Client: My target is a Suppressor of fused-like domain-containing protein from Sphingomonadaceae, possibly just one domain of it: MSELPTDFDVVVFPHHGERDIWTYATVGMAQPGDDAPIELHLFSPDRSDAIVEILYAVVHYHRTGTRLGLGDSVNFGRPWLSGATCDHGLISLPYLDGPELEIGTIGINTVHFYWLVPITAAEKAYKARHGLEALETRFEEGGLDYCNPARPSMV

My starting design is a 63-residue minibinder: MISIEPEFVGASSEDREIFKELVEEAEKEVNEKEGEYKDEKEMEEALIWLVIKKQVAFVYLLN

Folding the sequences together gives this model.
């Protein structure tokens, strides 16, 4: 984690209104000089340090390994939470928040805000065989429980 | 009048104070435009995202 920018962090917003959901967002994943700067966010029914750790790990991989982008998946090598079925993440468009929330402008630069969605190893394999659009269709038709990393696999 | 109390997970005391100021600024902006939102839920979502975008921009310009 020492390779992360010193100002990198995760901001956590408590659940609000009628939705019983926490919002986690990265700050500082995008850096000046990136060809395609991005930040990630996700939603969870609970406040959990394990979720914060996942975001730190994904950003570390992004900054020090292969740059991540829309449609990429990440193998965590462990479940999102103890006992969860999901152990991968999918970088996806922020469908719930609409298109004006996808992009932020900082001077002449554009930063994309993408959603990190819990997926299973089977779903990642399905994406590799049939493509991202096929996986997203399965999610739409099945009513993806996007906040639940312990959900059953949809493939 | 809407407000939020987000957590800046690893912040130093100095960074936490700057973040608090950004949150207060975002709250003022959203509340000044209250009539532009369908309901309080839409206002809360707008506030969350305004805070995220302000903080991201602040950190981006530091680096």
């Amino acid at each position: 984690m020492s390779e992360l920018p010193t100002d990198f962090d995760v901001v956590v917003f408590p659940h609000h209104g009628e939705r019983d959901i926490w919002t986690y967002a990265t700050v500082g994943m995008a850096q000046p000089g990136d060809d395609a700067p991005i930040e990630l966010h996700l939603f969870s029914p609970d406040r959990s340090d394990a979720i914060v750790e996942i975001l730190y790990a994904v950003v570390h991989y992004h900054r020090t390994g292969t740059r991540l982008g829309l449609g990429d998946s990440v193998n965590f090598g462990r479940p999102w939470l103890s006992g969860a079925t999901c152990d991968h993440g999918l970088i996806s468009l922020p469908y719930l928040d609409g298109p004006e929330l996808e992009i932020g402008t900082i001077g002449i630069n554009t930063v994309h805000f993408y959603w990190l969605v819990p997926i299973t190893a089977a779903e990642k394999a399905y994406k590799a065989r049939h493509g991202l659009e096929a996986l997203e269709t399965r999610f739409e038709e099945g009513g993806l429980d996007y906040c639940n990393p312990a959900r059953p696999s949809m493939v | 009048m809407i407000s939020i109390e987000p957590e800046f997970v690893g912040a130093s005391s100095e960074d936490r104070e700057i973040f608090k100021e950004l949150v207060e600024e975002a709250e003022k902006e959203v509340n000044e435009k209250e009539g532009e939102y369908k309901d309080e839920k839409e206002m809360e979502e707008a506030l969350i995202w305004l805070v995220i975008k302000k903080q991201v921009a602040f950190v981006y310009l530091l680096n």

What does the site look like?

Consultant: The binder's opening loop runs along a target strand, pairing backbones with the target's Val10 and Val12. Its second helix covers a largely hydrophobic surface that includes the target's Phe13, Val27, Ile106 and Phe113. All structures and outcomes here are computed predictions about the interface, not measurements. Each candidate makes swaps in the binder, building on the current lead, which at first is your starting design.

Client: How would you describe the impact of valine in place of Ile48 and leucine in place of Val56?

Consultant: Strongly negative for predicted binding. Val48 keeps the target's Phe13 but no longer reaches its His16. Leu56 additionally reaches the target's Ile106 and Val111, yet the binder's Ile52 loses target Phe113 and its Lys53 loses a hydrogen bond. Leucine may crowd the helix, though either swap could be responsible.

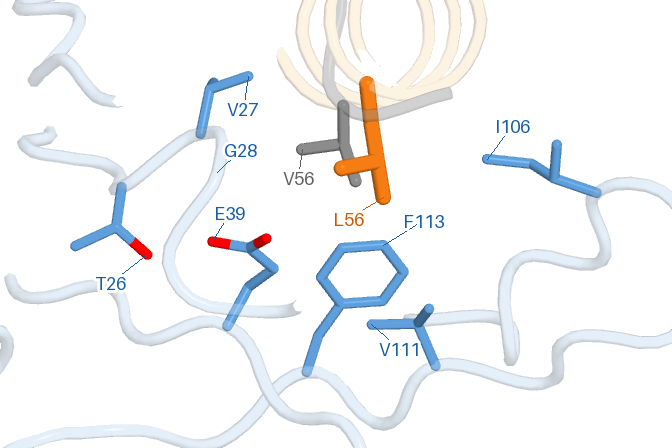
Leucine (orange) in place of Val56 (gray), with target residues including Val27, Ile106 and Phe113 in blue. Dashes in these pictures mark polar contacts in a single prediction; the text counts only contacts that most of the models share.

Client: Assume serine in place of Ala11 and valine in place of Leu62. Is binding predicted to drop?

Consultant: No, it's predicted to stay level. Position 11 loses a backbone hydrogen bond to the target's Asp9, and position 62 stops grazing its Asp7. Neither contact seems essential.

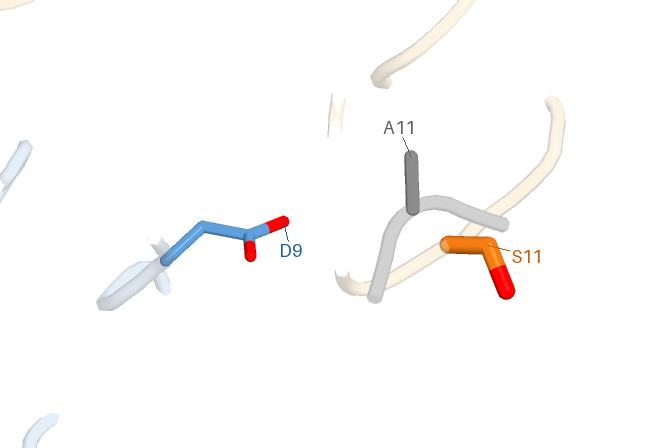
Serine in place of Ala11, beside target Asp9.

Client: Tighter or looser with histidine in place of Gly10 and asparagine in place of Tyr60?

Consultant: Looser, by prediction. Tyr60 nestles among the target's Ala30, Gln31, Pro32, Ile106, Asn109 and Val111, whereas asparagine reaches only Ile106. Losing the broad ring probably outweighs the new hydrogen bond from His10 to target Tyr56.

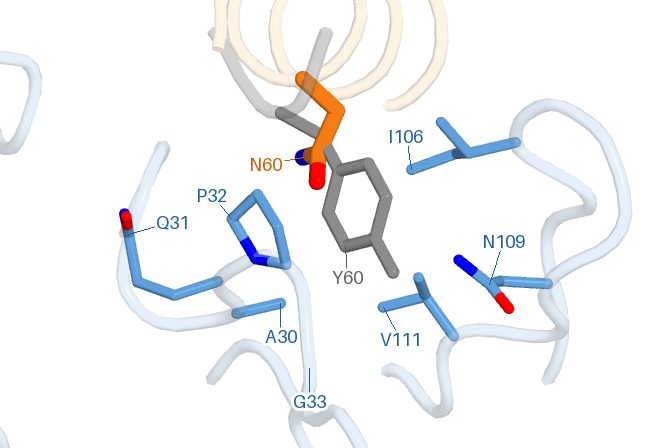
Asparagine in place of Tyr60, near target Pro32, Ile106 and Val111.

Client: Does binding get worse or better with lysine in place of Glu44 and phenylalanine in place of Leu62?

Consultant: Neither, the predictions say. Lys44 still rests against the target's His16 but loses the hydrogen bond to its Gly17 backbone, and Phe62 finds no lasting partner. Position 44 appears to tolerate either charge.

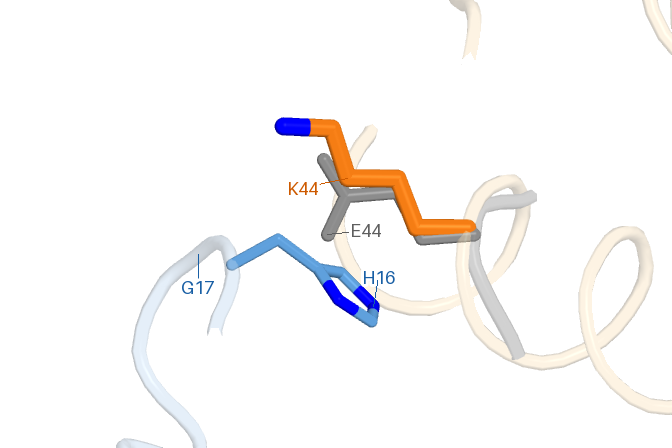
Lysine in place of Glu44, beside target His16 and Gly17.

Client: What is the impact of arginine in place of Lys41 and threonine in place of Val59?

Consultant: Negligible, as modelled. Arg41 only brushes the target's Glu18. Threonine is branched like valine and keeps the contacts with target Asp7 and Val27, which may be why it is tolerated.

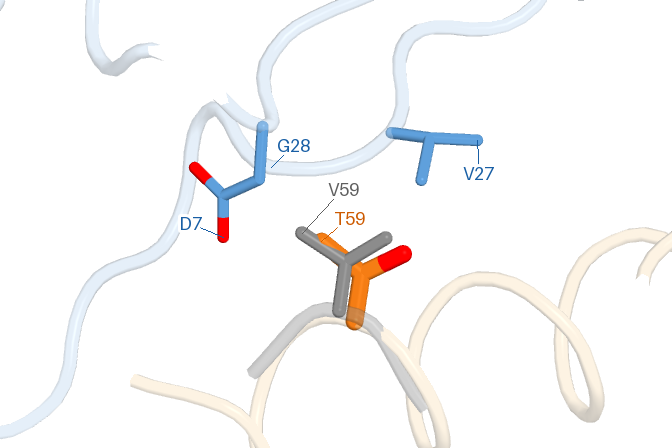
Threonine in place of Val59, beside target Asp7 and Val27.

Client: Suppose phenylalanine in place of Ile4 and leucine in place of Glu5. Does binding drop?

Consultant: Yes, it's predicted to drop. Phe4 keeps the target's Phe13 and adds its His16, while position 5 still hardly meets the target. The binder's Glu45 now sits near target Asp97, a possible repulsion, but the contacts don't clearly explain the loss.

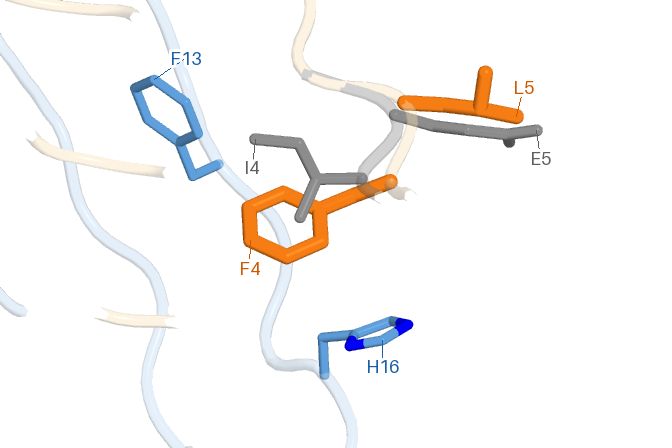
Phenylalanine in place of Ile4 and leucine in place of Glu5, with target Phe13 and His16.

Client: Tighter or looser after valine in place of Ile4 and lysine in place of Asp15?

Consultant: Tighter, by prediction, so this candidate becomes the current lead. Asp15 sits near the target's Asp7, acid against acid, while Lys15 lies against that residue and hydrogen-bonds to its backbone. Val4 keeps target Phe13. Relief of repulsion is a plausible cause, though the two swaps aren't separated.

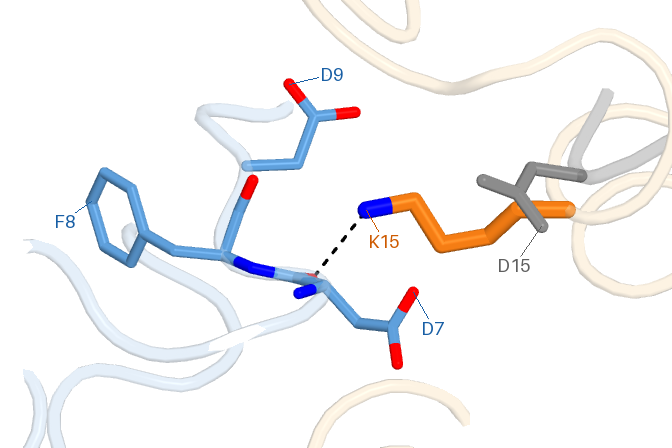
Lysine in place of Asp15, near target Asp7 and Asp9.

Client: Is binding worse or better with phenylalanine in place of Val9 and asparagine in place of Glu44?

Consultant: Neither is expected. Phe9 gives up backbone pairing with the target's Val10 but keeps its Val52 and reaches its Val12, perhaps an even trade. Asn44 stays against target His16.

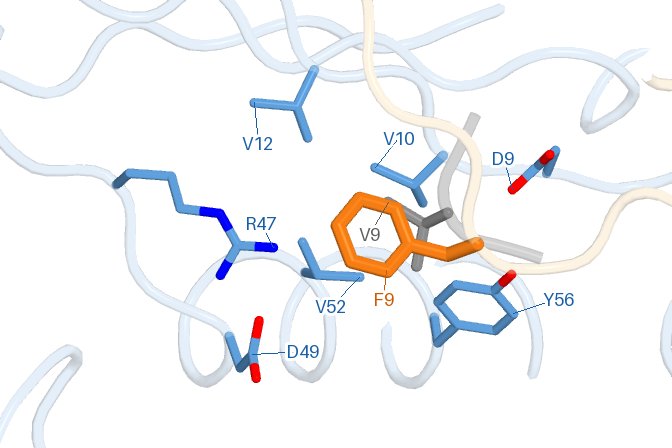
Phenylalanine in place of Val9, near target Val10, Val12 and Val52.

Client: How would you describe the effect of isoleucine in place of Val4 and lysine in place of Gln55?

Consultant: Negative, as computed. Position 4 holds target Phe13 either way. Lys55 gains a salt bridge to the target's Asp9 but brings charge beside its hydrophobic Val11 and Val27, and the binder's Val9 and Ala11 each lose a contact. That charge may be costly, though the return to Ile4 could also matter.

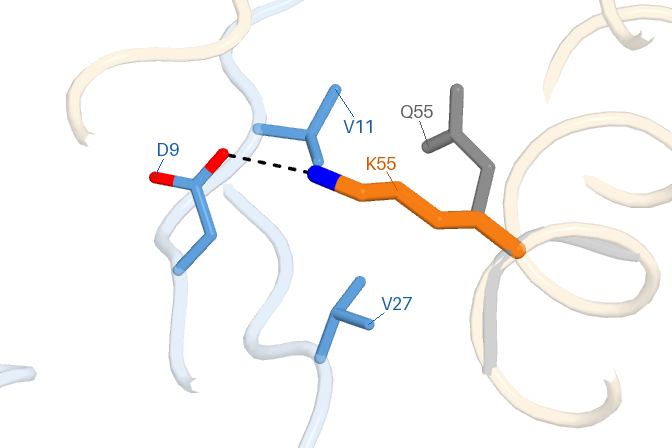
Lysine in place of Gln55, beside target Asp9, Val11 and Val27.

Client: Assume tyrosine in place of Glu5 and histidine in place of Lys15. Does binding fall?

Consultant: No, it's predicted to hold steady. His15 still touches and hydrogen-bonds to the target's Asp7, so lysine seems not to be the only suitable partner. Tyr5 merely skims the surface.

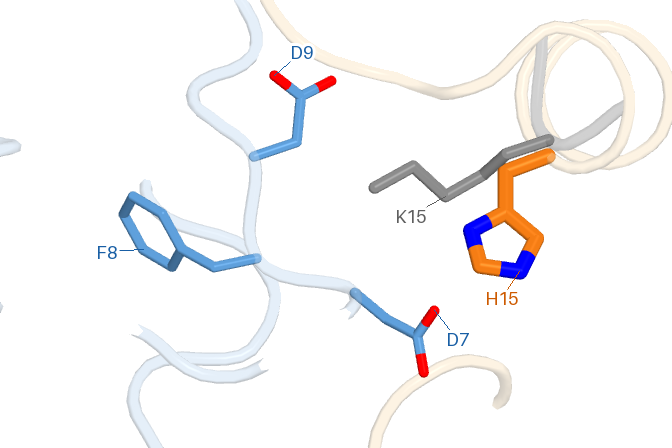
Histidine in place of Lys15, near target Asp7 and Asp9.

Client: Tighter or looser with alanine in place of Gly10 and lysine in place of Tyr60?

Consultant: Looser is the prediction. Ala10 preserves the backbone hydrogen bond to target Asp9, but of tyrosine's partners Lys60 retains only target Val111. Again the missing ring is the likely cause, although both candidates that lack it also replace Gly10.

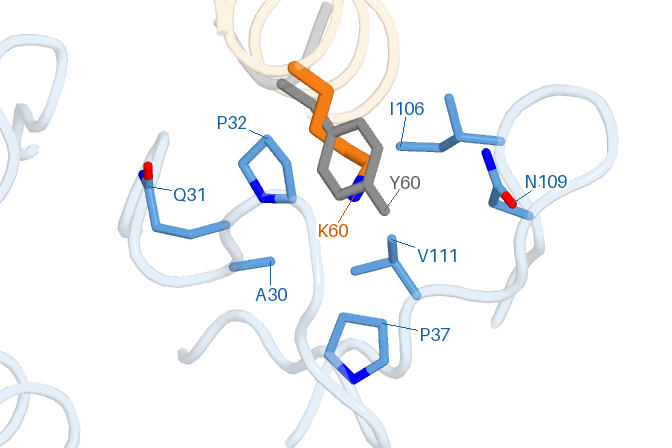
Lysine in place of Tyr60, near target Pro32, Ile106 and Val111.

Client: Worse or better with valine in place of Ala11 and glutamine in place of Asn63?

Consultant: Neither, as modelled. Val11 exchanges a backbone hydrogen bond to the target's Asp9 for packing against it, and Gln63 rests on target Pro32 just as asparagine does.

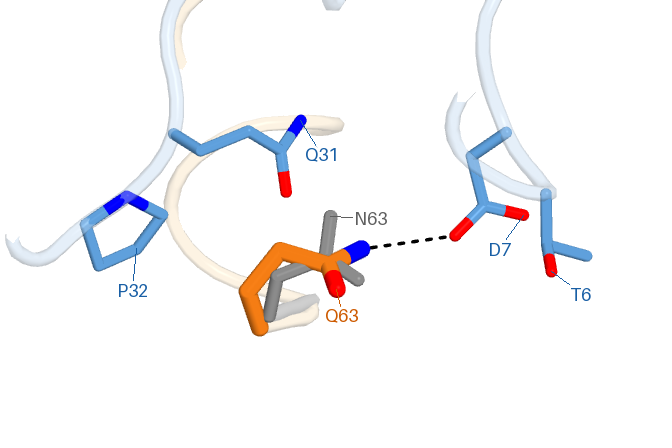
Glutamine in place of Asn63, near target Gln31 and Pro32.

Client: What impact would alanine in place of Glu45 and methionine in place of Gln55 have?

Consultant: A positive one on predicted binding, and both join the current lead. Ala45 gives up a salt bridge with the target's Arg19 but removes a negative charge near its Asp97. Met55 keeps the target's Val27 and adds its Val11. A flexible, nonpolar chain plausibly suits those valines better than glutamine or lysine does, though either swap may contribute.

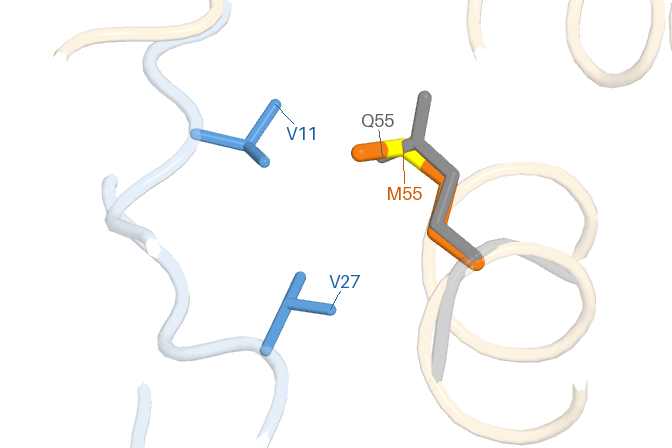
Methionine in place of Gln55, beside target Val11 and Val27.

Client: Suppose aspartate in place of Glu5 and arginine in place of Ala57. Does binding weaken?

Consultant: No, it's expected to stay level. Position 5 still just grazes the target's Pro14. Arg57 leans on target Ile106 as alanine does, and its extra length finds no new partner.

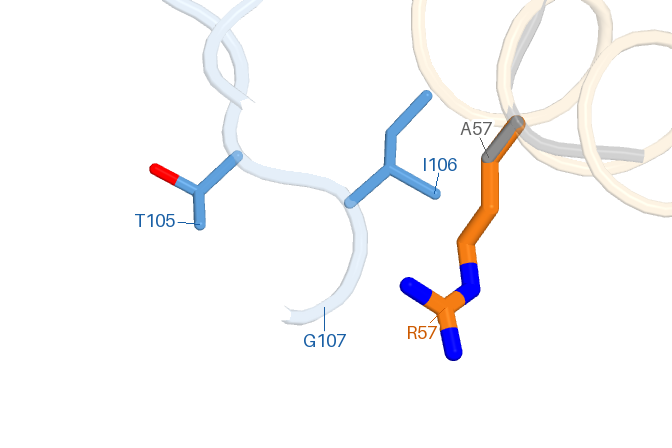
Arginine in place of Ala57, beside target Ile106.

Client: Tighter or looser with aspartate in place of both Glu5 and Ala45?

Consultant: Neither, really, in the predictions. Asp5 remains peripheral. Asp45 restores both the salt bridge to the target's Arg19 and the like charge near its Asp97, which may cancel. This hints that Met55 matters more than Ala45 in the current lead.

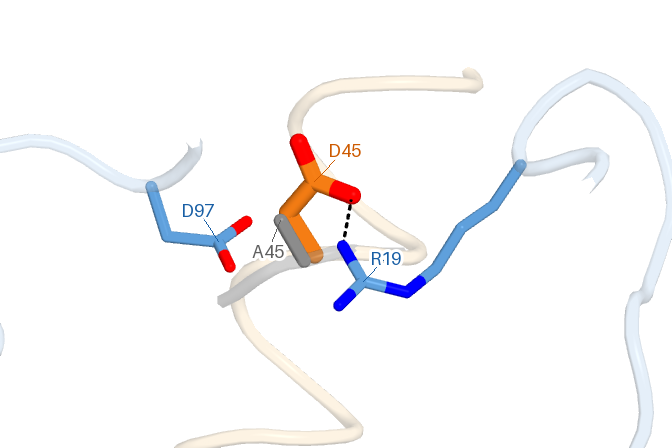
Aspartate in place of Ala45, near target Arg19 and Asp97.

Client: Does binding get worse or better with aspartate in place of Glu5 and leucine in place of Phe8?

Consultant: Neither, as computed. Asp5 changes little, and position 8 shifts from the target's Val11 to its Asp9. The binder's Val9 and Gly10 lose backbone hydrogen bonds to that aspartate while its Lys15 gains a salt bridge there, possibly compensating.

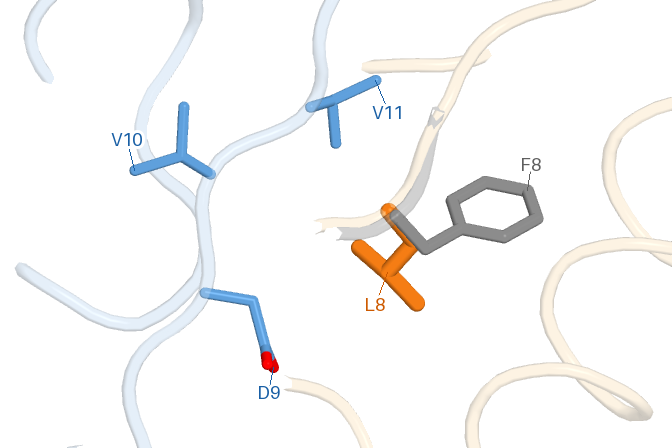
Leucine in place of Phe8, beside target Asp9 and Val11.

Client: And the impact of leucine in place of both Phe8 and Lys41?

Consultant: Predicted to be negligible. This time Leu8 stays on the target's Val11, and Leu41 settles against its Glu18 and Arg19, where lysine has little contact. The loop again loses hydrogen bonds to target Asp9 as the binder's Lys15 bridges to it, so gains and losses may balance.

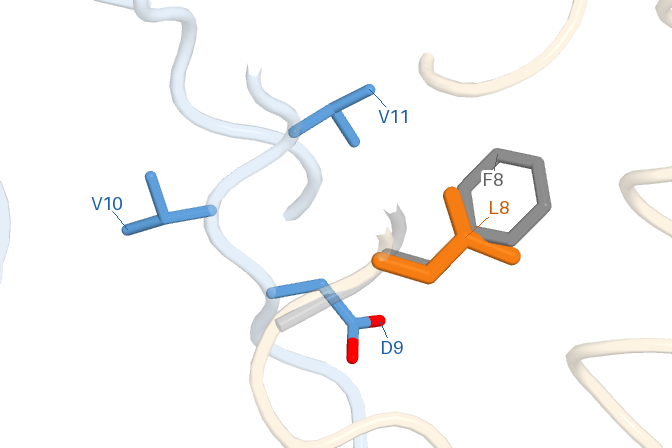
Leucine in place of Phe8, with target Asp9, Val10 and Val11.

Client: Assume leucine in place of both Val9 and Phe19. Does binding drop?

Consultant: Yes, it's predicted to drop. Leu9 reaches the target's Val12 but loses backbone pairing with its Val10, and position 19 loses a faint contact with target Asp9. Phe9 loses the same pairing without a net penalty, so that alone is an incomplete explanation. Phe19 might help support the binder's own fold.

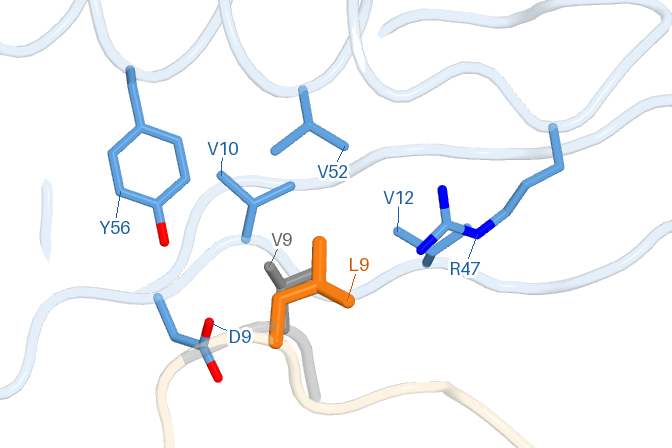
Leucine in place of Val9, near target Val10, Val12 and Val52.

Client: Which design comes out best overall?

Consultant: The one carrying Val4, Lys15, Ala45 and Met55. It is predicted to bind far better than the start, with a confidently modelled interface: MISVEPEFVGASSEKREIFKELVEEAEKEVNEKEGEYKDEKEMEAALIWLVIKKMVAFVYLLN

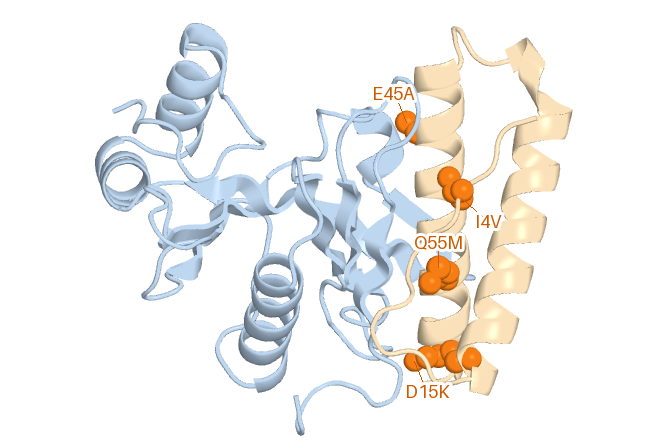
The final complex, with the target pale blue, the binder pale orange and side chains that differ from the start as orange spheres.

Client: So what does this target want from a binder?

Consultant: The predictions favor a loop paired with the target's strand through binder Glu7 and Val9, alongside a hydrophobic helix face. The binder's Val4, Ile48, Val51 and Ile52 gather on target Phe13, while its Trp49, Lys53 and Val56 meet target Phe113. Several of these are never swapped, so their importance is inferred from contacts alone.

They also favor tyrosine at binder position 60, a nonpolar chain such as methionine at 55, and a hydrogen-bond donor such as lysine or histidine at 15, facing target Asp7. Binder positions 11, 41, 44 and 62 appear tolerant.

Because the swaps come in pairs, individual blame is uncertain. Still, the predictions argue against an acid at 15, lysine at 55, a bulky ring at 4, losing the ring at 60, leucines at both 9 and 19, and above all shrinking Ile48 while enlarging Val56.